Fitting an antibody to a bacterial antitoxin

A lone tryptophan sits in a helix of this target, with phenylalanines, asparagines and acidic side chains sharing the surface around it. The protein is the ribbon-helix-helix domain antitoxin of a toxin-antitoxin system from Bacillota, and the binder was an antibody Fv.

The target sequence: MMEAIYTFNGKDITMNVCLQIRAVVNIIQEQLNLSFEDAMLEFYRSETYKTLQQTENALWAESPEFITDMFFAEREGREF

The starting heavy and light chains: VH: EVKLLESGPGLVAPSESLSITCTISGFPFKFGSVSWIRQPPGKGLEWLGVIWYNGRIHFNSLFKSRLSITRDNSKSQVFLEMDSLQTDDTAMYYCAKYVHQQGMDYWGQGTSVTVSS VL: EIVMTQSPKFMSTSIGDRVNITCKATQNVGDYVTWYQQKPGQSPQALIFLAEFQFTGVPARFTGSGSGTDFTLTINNVKSEDLADYFCLQNKTPPHTFGSGTKLEIK

Backbone model:
Amino acid sequence: MMEAIYTFNGKDITMNVCLQIRAVVNIIQEQLNLSFEDAMLEFYRSETYKTLQQTENALWAESPEFITDMFFAEREGREF
Amino acid sequence: EVKLLESGPGLVAPSESLSITCTISGFPFKFGSVSWIRQPPGKGLEWLGVIWYNGRIHFNSLFKSRLSITRDNSKSQVFLEMDSLQTDDTAMYYCAKYVHQQGMDYWGQGTSVTVSS
Amino acid sequence: EIVMTQSPKFMSTSIGDRVNITCKATQNVGDYVTWYQQKPGQSPQALIFLAEFQFTGVPARFTGSGSGTDFTLTINNVKSEDLADYFCLQNKTPPHTFGSGTKLEIK
């Protein structure tokens, strides 16, 4: 039995979070003109990604655009 | 704790305008997206529109010509305006926090609006 | 506009029973269905999102299933406090639309 990496209220949401990460990284890749791997590194180092991993806050249920806007606000030193 | 509170006029004369303020508190990611919904007495829920966190708006086409939705992030408030009210606009009016994959997760208590001469 | 056809419109049940409430969408909405409970005199309360996930604080006896066009809310072990109207919502495609509601009565 594979262990769930992410849960929400006792449910396995690992696929939901992974799809969200992929969607966000794709937007970052396009906007910054980076390879997928470099965009993934930029996102994984962010406080936005750390917040996304804390699944009880339900950020994983927002749109990829919402999460990406949060990422760029952080990157640019703006309040989101 | 996320809270939403509607404040409206209560009674409106036919053909007049409605203005409702939604005041939001307890939101950890700043001011989010807000939907407006109404419920005529004894009837179901009717979606009026949404204003997203970034200020973009989508109206239900049935009401689009009469509606205005605006937001003031510095006051954590969203405003609904509706023109040319008639008696069938009598309803409980709600604001609710909107989340893309959750729909409306937190609702205000609603404000009753009666359209009567 | 996507119409959400909800059934039954009324249901009378006993404490301890299992209740199923269905919504059928006129177009594919994926899993973008949310279920709400509205007790008499109150605003709606969110129960289930993405067809199957419970909101925080919702009792485990409320479950959801379905995808595409056919969705079910299941209430296991019905309790007296479950007397309410129940609504589905689709939010895949604006205008966002609610089901007409199911009134649940407890015998």
């Amino acid at each position: 039995m594979m262990e769930a990496i992410y849960t929400f209220n006792g449910k396995d949401i690992t696929m939901n979070v992974c799809l969200q990460i992929r969607a966000v990284v794709n937007i970052i890749q396009e906007q910054l003109n980076l390879s997928f791997e470099d965009a993934m590194l930029e996102f994984y180092r962010s406080e936005t990604y750390k917040t996304l991993q804390q699944t009880e806050n339900a950020l994983w249920a927002e749109s990829p655009e919402f999460i990406t806007d949060m990422f760029f606000a952080e990157r640019e030193g703006r309040e989101f | 704790e996320v809270k939403l509170l509607e404040s409206g006029p209560g009674l409106v004369a036919p053909s007049e305008s409605l203005s409702i303020t939604c005041t939001i508190s307890g939101f950890p990611f700043k001011f989010g997206s807000v939907s407006w919904i109404r419920q005529p007495p004894g009837k179901g829920l009717e979606w009026l529109g949404v204003i997203w966190y970034n200020g973009r708006i989508h109206f239900n086409s049935l009401f689009k010509s009469r509606l205005s939705i605006t937001r003031d992030n510095s006051k954590s408030q969203v405003f609904l305006e509706m023109d040319s009210l008639q008696t069938d606009d009598t309803a409980m009016y709600y604001c609710a926090k909107y989340v893309h994959q959750q729909g409306m997760d937190y609702w205000g208590q609603g404000t009753s609006v009666t359209v009567s001469s | 506009e996507i119409v959400m056809t909800q059934s039954p419109k009324f249901m009378s049940t006993s404490i301890g029973d299992r209740v199923n409430i269905t919504c059928k969408a006129t177009q594919n909405v994926g899993d973008y269905v949310t279920w709400y409970q509205q007790k008499p005199g109150q605003s709606p309360q969110a129960l289930i999102f993405l067809a199957e996930f419970q909101f925080t604080g919702v009792p485990a006896r409320f479950t959801g299933s379905g995808s595409g066009t056919d969705f079910t809310l299941t209430i296991n072990n019905v309790k007296s406090e479950d007397l309410a109207d129940y609504f589905c919502l689709q939010n895949k495609t604006p205008p966002h639309t609610f089901g007409s509601g199911t009134k649940l009565e407890i015998k």

Residues are numbered sequentially along each chain, not by an antibody convention. Every structure and outcome here is a computer prediction, with no experiment behind it. In each round, a script made substitutions in the best design so far, the incumbent, and the result was compared with it.

Round 1 tried light F53Y/F55M. Light Phe53, in CDR-L2, lay against target Lys11 and Ile13, while light Phe55 only grazed target Asn9. The modelled interaction got much weaker. The tyrosine kept the old contacts and added a hydrogen bond to target Asn16, and the methionine still grazed Asn9, so the contacts do not explain the loss.

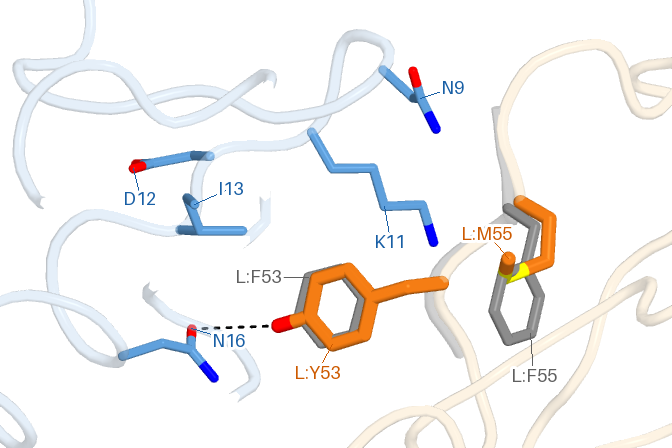
Light F53Y/F55M near target Asn9, Lys11, Ile13 and Asn16, with old side chains gray, new ones orange and target residues blue. Here and below, any dashes link polar atoms that lie close in one sampled model; the description keeps to bonds found in a majority of the models.

Round 2 paired heavy F29Y with light T56N. Heavy Phe29, in CDR-H1, touched target Met70, and light Thr56 hydrogen-bonded to target Asn9. Predicted affinity held about level. The tyrosine also reached target Leu59 and Phe66 and bonded to Glu62, but the asparagine gave up the Asn9 bond. With other hydrogen bonds shifting too, gains and losses may have cancelled. The incumbent stayed.

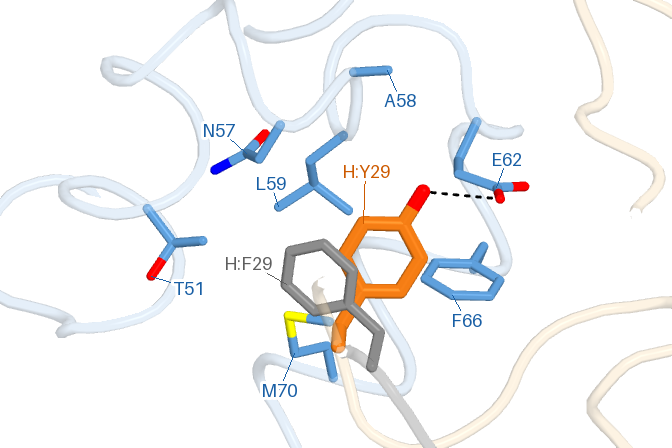
Heavy F29Y among target Leu59, Glu62, Phe66 and Met70.

Round 3 made light F49Y/F53W. Light Phe49, a framework residue, rested on target Phe8 and the tryptophan, Trp60; light Phe53 met target Lys11 and Ile13. The result was a large predicted loss. The variant could not be placed reliably, so crowding by the larger side chains is only a guess.

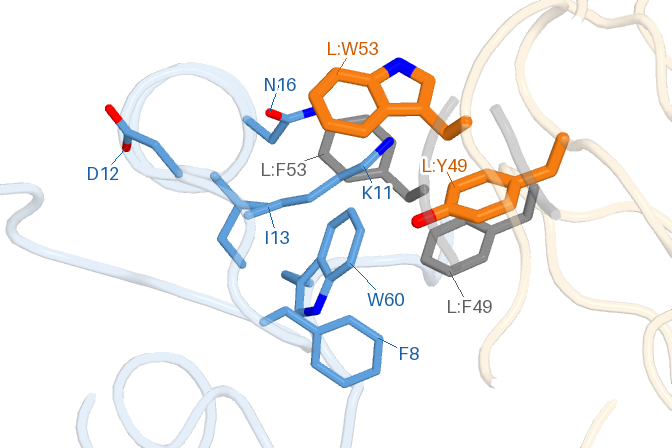
Light F49Y/F53W with target Phe8, Lys11, Ile13 and Trp60.

Round 4 combined heavy V99F with light Q54M. Heavy Val99, in CDR-H3, sat against target Ala61 and Glu62, and light Gln54 bonded to target Asn9 through its backbone. This variant was expected to be a much weaker binder. Its position was again uncertain, though a ring may fit poorly where a compact valine sat.

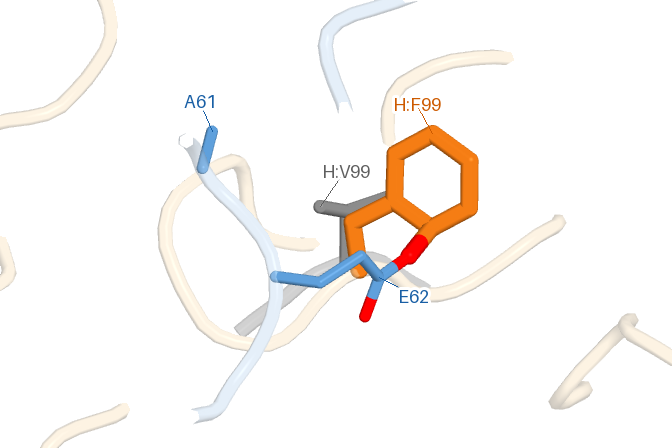
Heavy V99F beside target Ala61 and Glu62.

Round 5 introduced heavy F31Y/Q101K. Heavy Phe31 had no lasting target contact, while heavy Gln101 hydrogen-bonded to the backbones of target Trp60 and Ala61. Predicted affinity increased, and the pair was carried forward. The tyrosine met target Phe66 and Phe80 and bonded to the Phe80 backbone. The lysine held on to Ala61 but dropped the Trp60 bond, and light Phe53 now touched Trp60. The new CDR-H1 contacts are a plausible source of the gain, although neither substitution was tested alone.

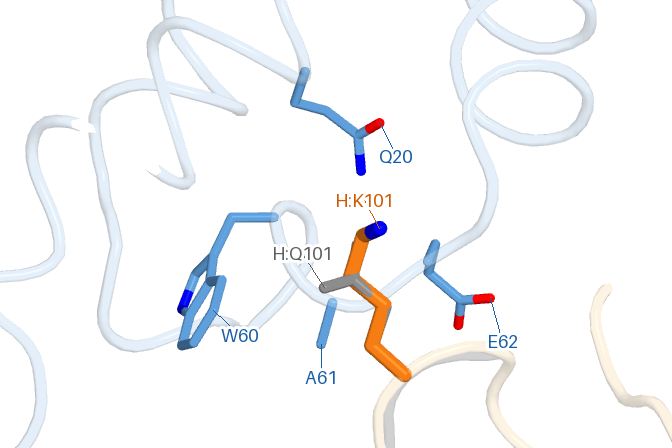
Heavy Q101K near target Gln20, Trp60, Ala61 and Glu62.

Round 6 tested heavy K101R with light L50E. Heavy Lys101 held target Ala61, and light Leu50 leaned on target Trp60. Predicted affinity fell sharply. The arginine preserved the Ala61 contacts, but the glutamate only brushed target Trp60 and Asn16, and light Glu52 lost a salt bridge to target Lys11. A carboxylate is probably a poor replacement for leucine against an indole ring.

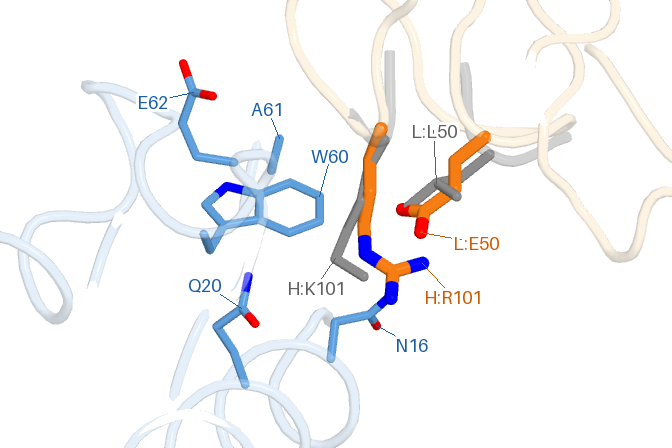
Heavy K101R and light L50E around target Asn16, Trp60 and Ala61.

Round 7 brought heavy Y31H/Y53M and light L50M. Heavy Tyr31 touched target Phe66 and Phe80, and light Leu50 touched target Trp60. Heavy Tyr53, in CDR-H2, nestled among target Phe66, Asp69 and Phe80, hydrogen-bonding to Asp69 and the Phe66 backbone. A large predicted loss followed. Heavy Met53 retained only its packing against Phe66, heavy His31 lacked the Phe80 backbone bond, and light Met50 still reached Trp60. Removing a tyrosine that supplied both packing and polar bonds was likely costly.

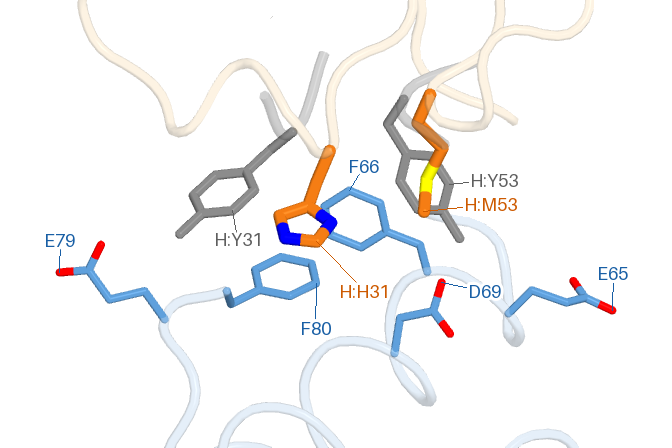
Heavy Y31H/Y53M facing target Phe66, Asp69 and Phe80.

Round 8 joined heavy Y31Q to light H96Y. Heavy Tyr31 lay against target Phe66 and Phe80 and bonded to the latter's backbone; light His96, in CDR-L3, had no regular target contact. The modelled interaction got stronger, making this the incumbent. The glutamine reproduced the tyrosine's contacts, so a ring seems unnecessary there. Light Tyr96 stayed clear of the target and heavy Lys30 lost touch with Phe80, leaving the gain unexplained.

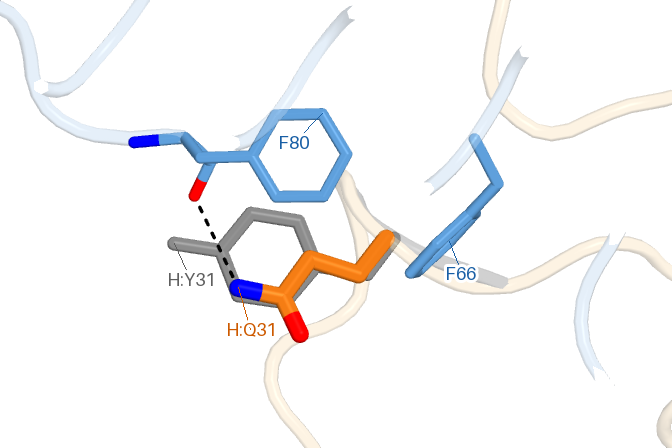
Heavy Y31Q next to target Phe66 and Phe80.

Round 9 altered CDR-L2 with light L50P/F55H/T56S. Light Leu50 rested on target Trp60, light Phe55 skimmed target Asn9, and light Thr56 bonded to that asparagine. Predicted affinity decreased steeply, and no dependable binding arrangement emerged. Proline restricts the backbone and may have distorted the loop.

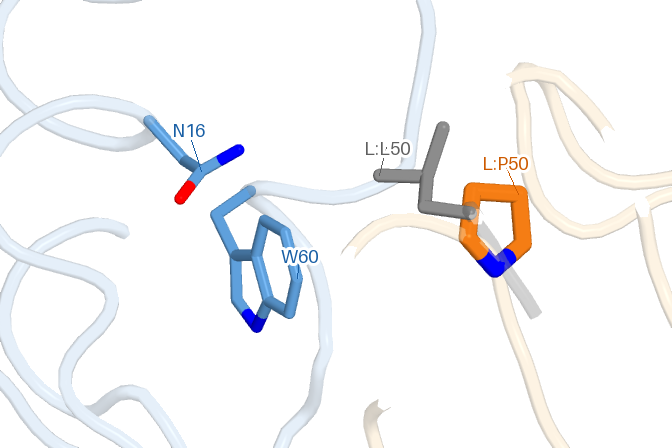
Light L50P, overlaid on the earlier design's pose, with target Asn16 and Trp60.

Round 10 tried heavy V99M with light F49H. The valine touched target Ala61 and Glu62, and the phenylalanine touched target Phe8 and Trp60. The modelled interaction weakened greatly. Both replacements kept those partners, and the methionine added target Ala58. Heavy Phe29 gained packing, but heavy Gln31 let go of target Phe66 and Phe80. That rearrangement may have hurt, as may a more polar ring against the target's aromatics.

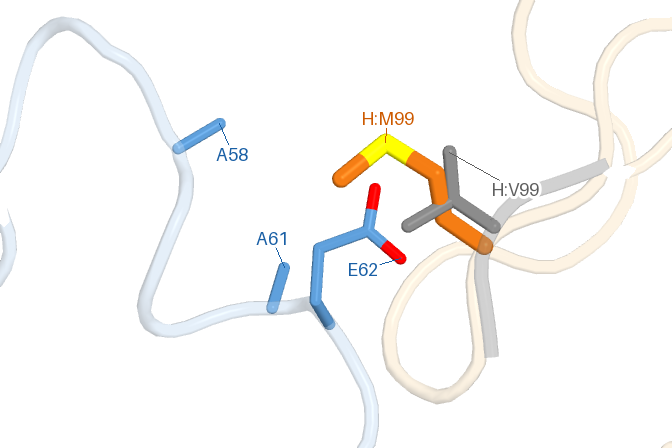
Heavy V99M by target Ala58, Ala61 and Glu62.

Round 11 made heavy Y53R and light F49Y/F53M. Heavy Tyr53 engaged target Phe66, Asp69 and Phe80, while the light phenylalanines together covered target Phe8, Lys11, Ile13 and Trp60. The design was expected to bind far more weakly, and its placement was unresolved. Disturbing aromatic contacts on both chains at once may have been too much.

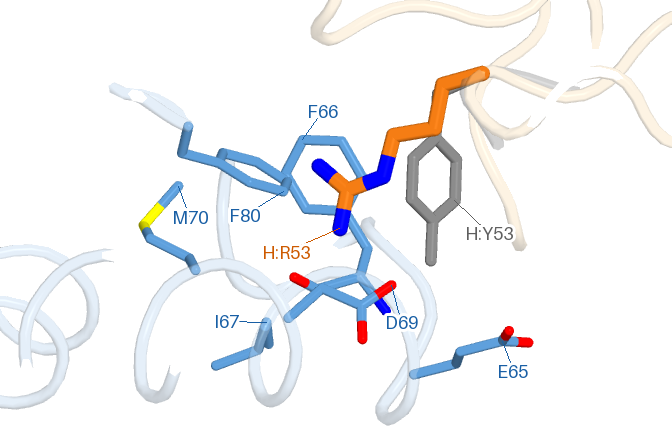
Heavy Y53R, overlaid on the earlier design's pose, near target Phe66, Asp69 and Phe80.

Round 12 combined heavy Q102E with light T56A. Heavy Gln102 sat against target Ala61, and light Thr56 bonded to target Asn9. Predicted affinity dropped a long way. Neither new residue kept steady contact, the binder shifted, and heavy Gln31 left target Phe66 and Phe80. Alanine has no hydroxyl to offer, and the acidic target surface may have repelled the glutamate.

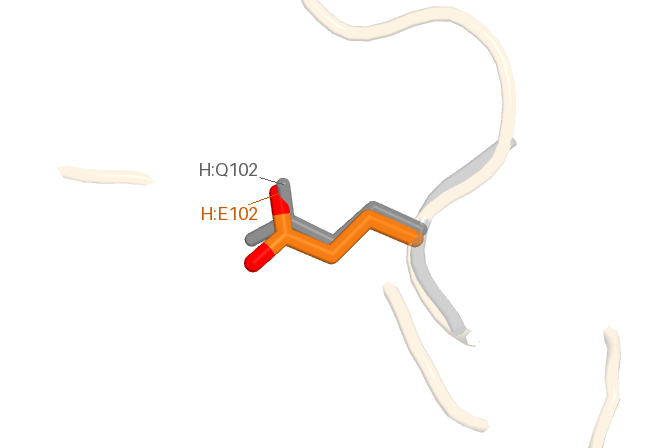
Heavy Q102E, with the old binder overlaid on the new pose and no target residue near enough to draw.

Round 13 tested heavy W52H/Q102M and light F53I. Heavy Trp52 made no consistent target contact, heavy Gln102 touched target Ala61, and light Phe53 touched target Lys11, Ile13 and Trp60. This was a predicted gain, and all three passed into the incumbent. The histidine remained off the target, but the methionine now met Phe8 as well as Ala61, and the isoleucine met Phe8 and Lys11. Heavy Tyr53 added a bond to the target Glu65 backbone and heavy Lys101 reached Trp60, though light Glu52 lost its salt bridge to Lys11. Better nonpolar cover for Phe8 may have helped, but the credit cannot be divided.

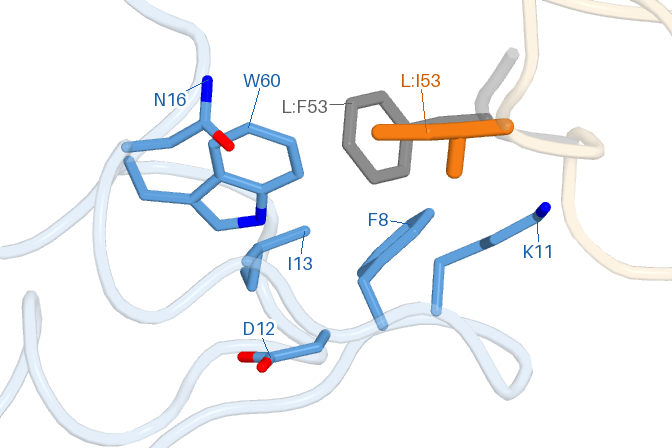
Light F53I near target Phe8, Lys11, Ile13 and Trp60.

Round 14 applied heavy F29Q/V99Y and light I53G. Heavy Phe29 lay on target Leu59, Phe66 and Met70, heavy Val99 on target Ala61 and Glu62, and light Ile53 on target Phe8 and Lys11. The modelled interaction became far weaker. The glutamine lost Leu59, and the glycine scarcely reached Lys11. The tyrosine added target Ala58 and heavy Lys97 formed a salt bridge with Glu62, but such gains apparently could not replace the missing hydrophobic packing.

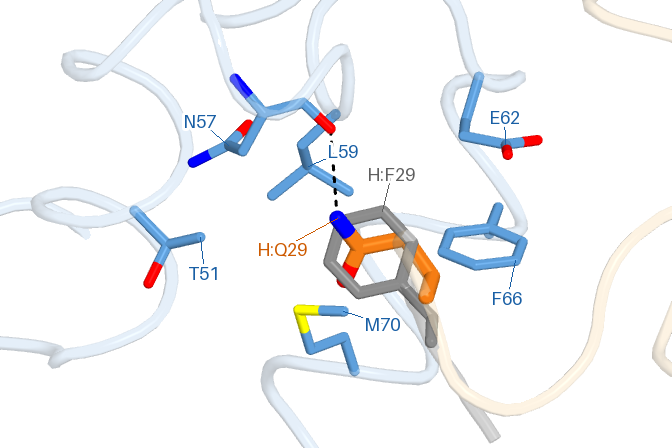
Heavy F29Q among target Leu59, Phe66 and Met70.

Round 15 made light F49Y/Q54L. The phenylalanine rested on target Phe8 and Trp60, and the glutamine's backbone bonded to target Asn9. The predicted loss was large. All those contacts survived, so they offer no explanation. Every variant carrying light Tyr49 had now fared badly, though always with other substitutions.

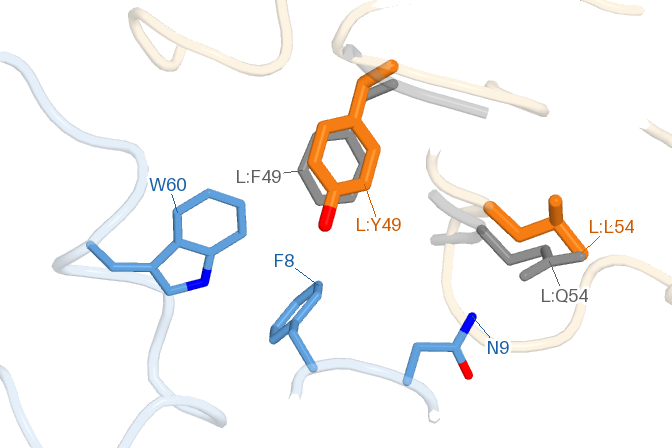
Light F49Y/Q54L with target Phe8, Asn9 and Trp60.

Round 16 paired heavy H100D with light I53F. Heavy His100 touched target Glu62 and Ser63, and light Ile53 touched target Phe8 and Lys11. Predicted affinity was essentially unchanged, so the incumbent remained. The aspartate kept the histidine's partners, while the restored phenylalanine traded Phe8 for target Ile13. This suggests that isoleucine was not essential to the round 13 gain.

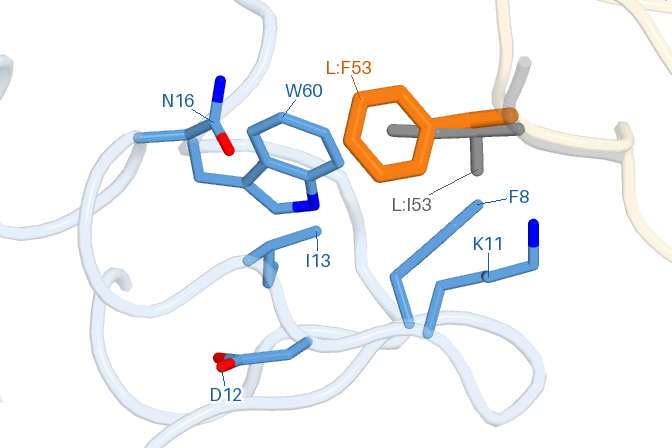
Light I53F beside target Phe8, Lys11 and Ile13.

Round 17 tried heavy V99R with light L50A. The valine sat against target Ala61 and Glu62, and the leucine against target Trp60. The variant was expected to be a weaker binder. The arginine formed a salt bridge with Glu62 and a bond to the target Asn57 backbone, but left Ala61. The alanine fell short of Trp60, which also lost heavy Lys101 while gaining light Ile53. The new polar bonds probably did not repay the lost packing.

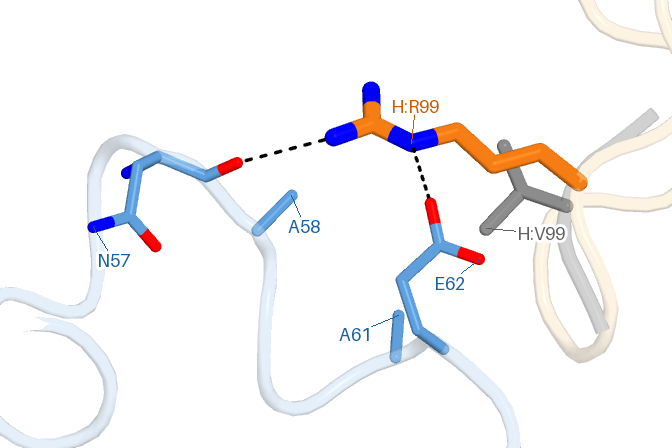
Heavy V99R near target Asn57, Ala61 and Glu62.

Round 18 combined heavy H100N with light T56S. Heavy His100 touched target Glu62 and Ser63, and light Thr56 bonded to target Asn9. The modelled interaction stayed much the same, and the incumbent was kept. Both replacements preserved their contacts, with serine supplying a hydroxyl as threonine had. Serine therefore seems an unlikely cause of the round 9 loss.

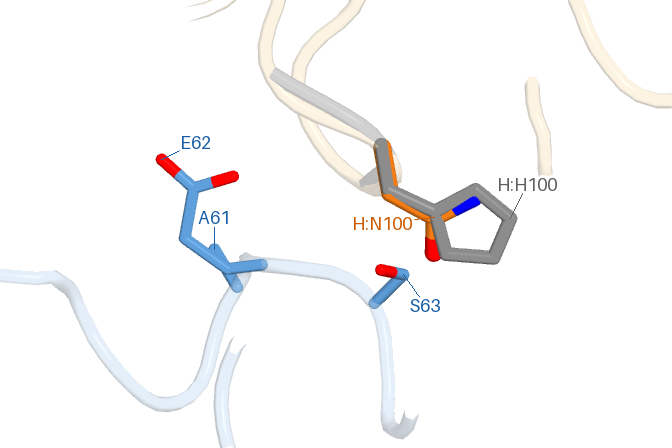
Heavy H100N next to target Ala61, Glu62 and Ser63.

The best design overall came from round 13. It differed from the start by heavy F31Q/W52H/Q101K/Q102M and light F53I/H96Y, had a confidently modelled interface, and was expected to be a much stronger binder.

Its sequences: VH: EVKLLESGPGLVAPSESLSITCTISGFPFKQGSVSWIRQPPGKGLEWLGVIHYNGRIHFNSLFKSRLSITRDNSKSQVFLEMDSLQTDDTAMYYCAKYVHKMGMDYWGQGTSVTVSS VL: EIVMTQSPKFMSTSIGDRVNITCKATQNVGDYVTWYQQKPGQSPQALIFLAEIQFTGVPARFTGSGSGTDFTLTINNVKSEDLADYFCLQNKTPPYTFGSGTKLEIK

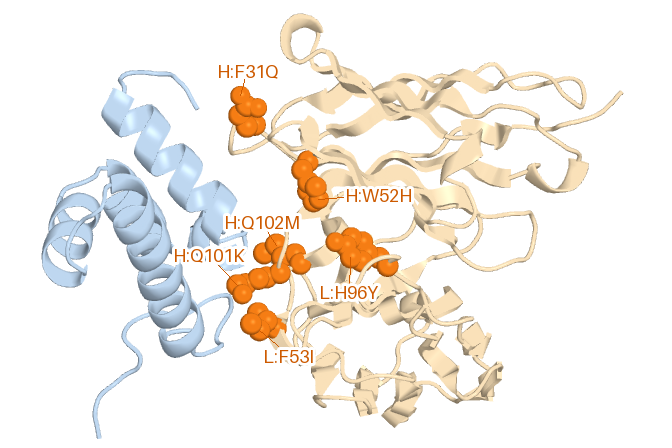
The whole final complex, with the target pale blue, the binder pale orange and side chains that differ from the start as orange spheres.

Because substitutions always came in groups, lessons about single positions remain inferences. The predictions favored nonpolar cover for target Phe8 and Trp60, with phenylalanine at light 49, leucine at light 50, methionine at heavy 102, and isoleucine or phenylalanine at light 53. Around target Phe66, they favored an aromatic ring at heavy 29, tyrosine at heavy 53 to pack and hydrogen-bond, and glutamine or tyrosine at heavy 31 to reach target Phe80. Heavy Lys30 supplied a salt bridge to target Glu79.

Along target Ala61 and Glu62, the predictions preferred a compact valine at heavy 99 and lysine at heavy 101, whose backbone bonded to Ala61, while heavy 100 accepted several polar residues. Target Asn9 was well served by light Gln54 and a small polar side chain at light 56. They argued against larger residues at heavy 99, more polar rings at light 49, glutamate at light 50 or heavy 102, and replacing heavy Tyr53. An extra hydrogen bond or salt bridge was no guarantee of a predicted gain, especially when hydrophobic packing was lost alongside it.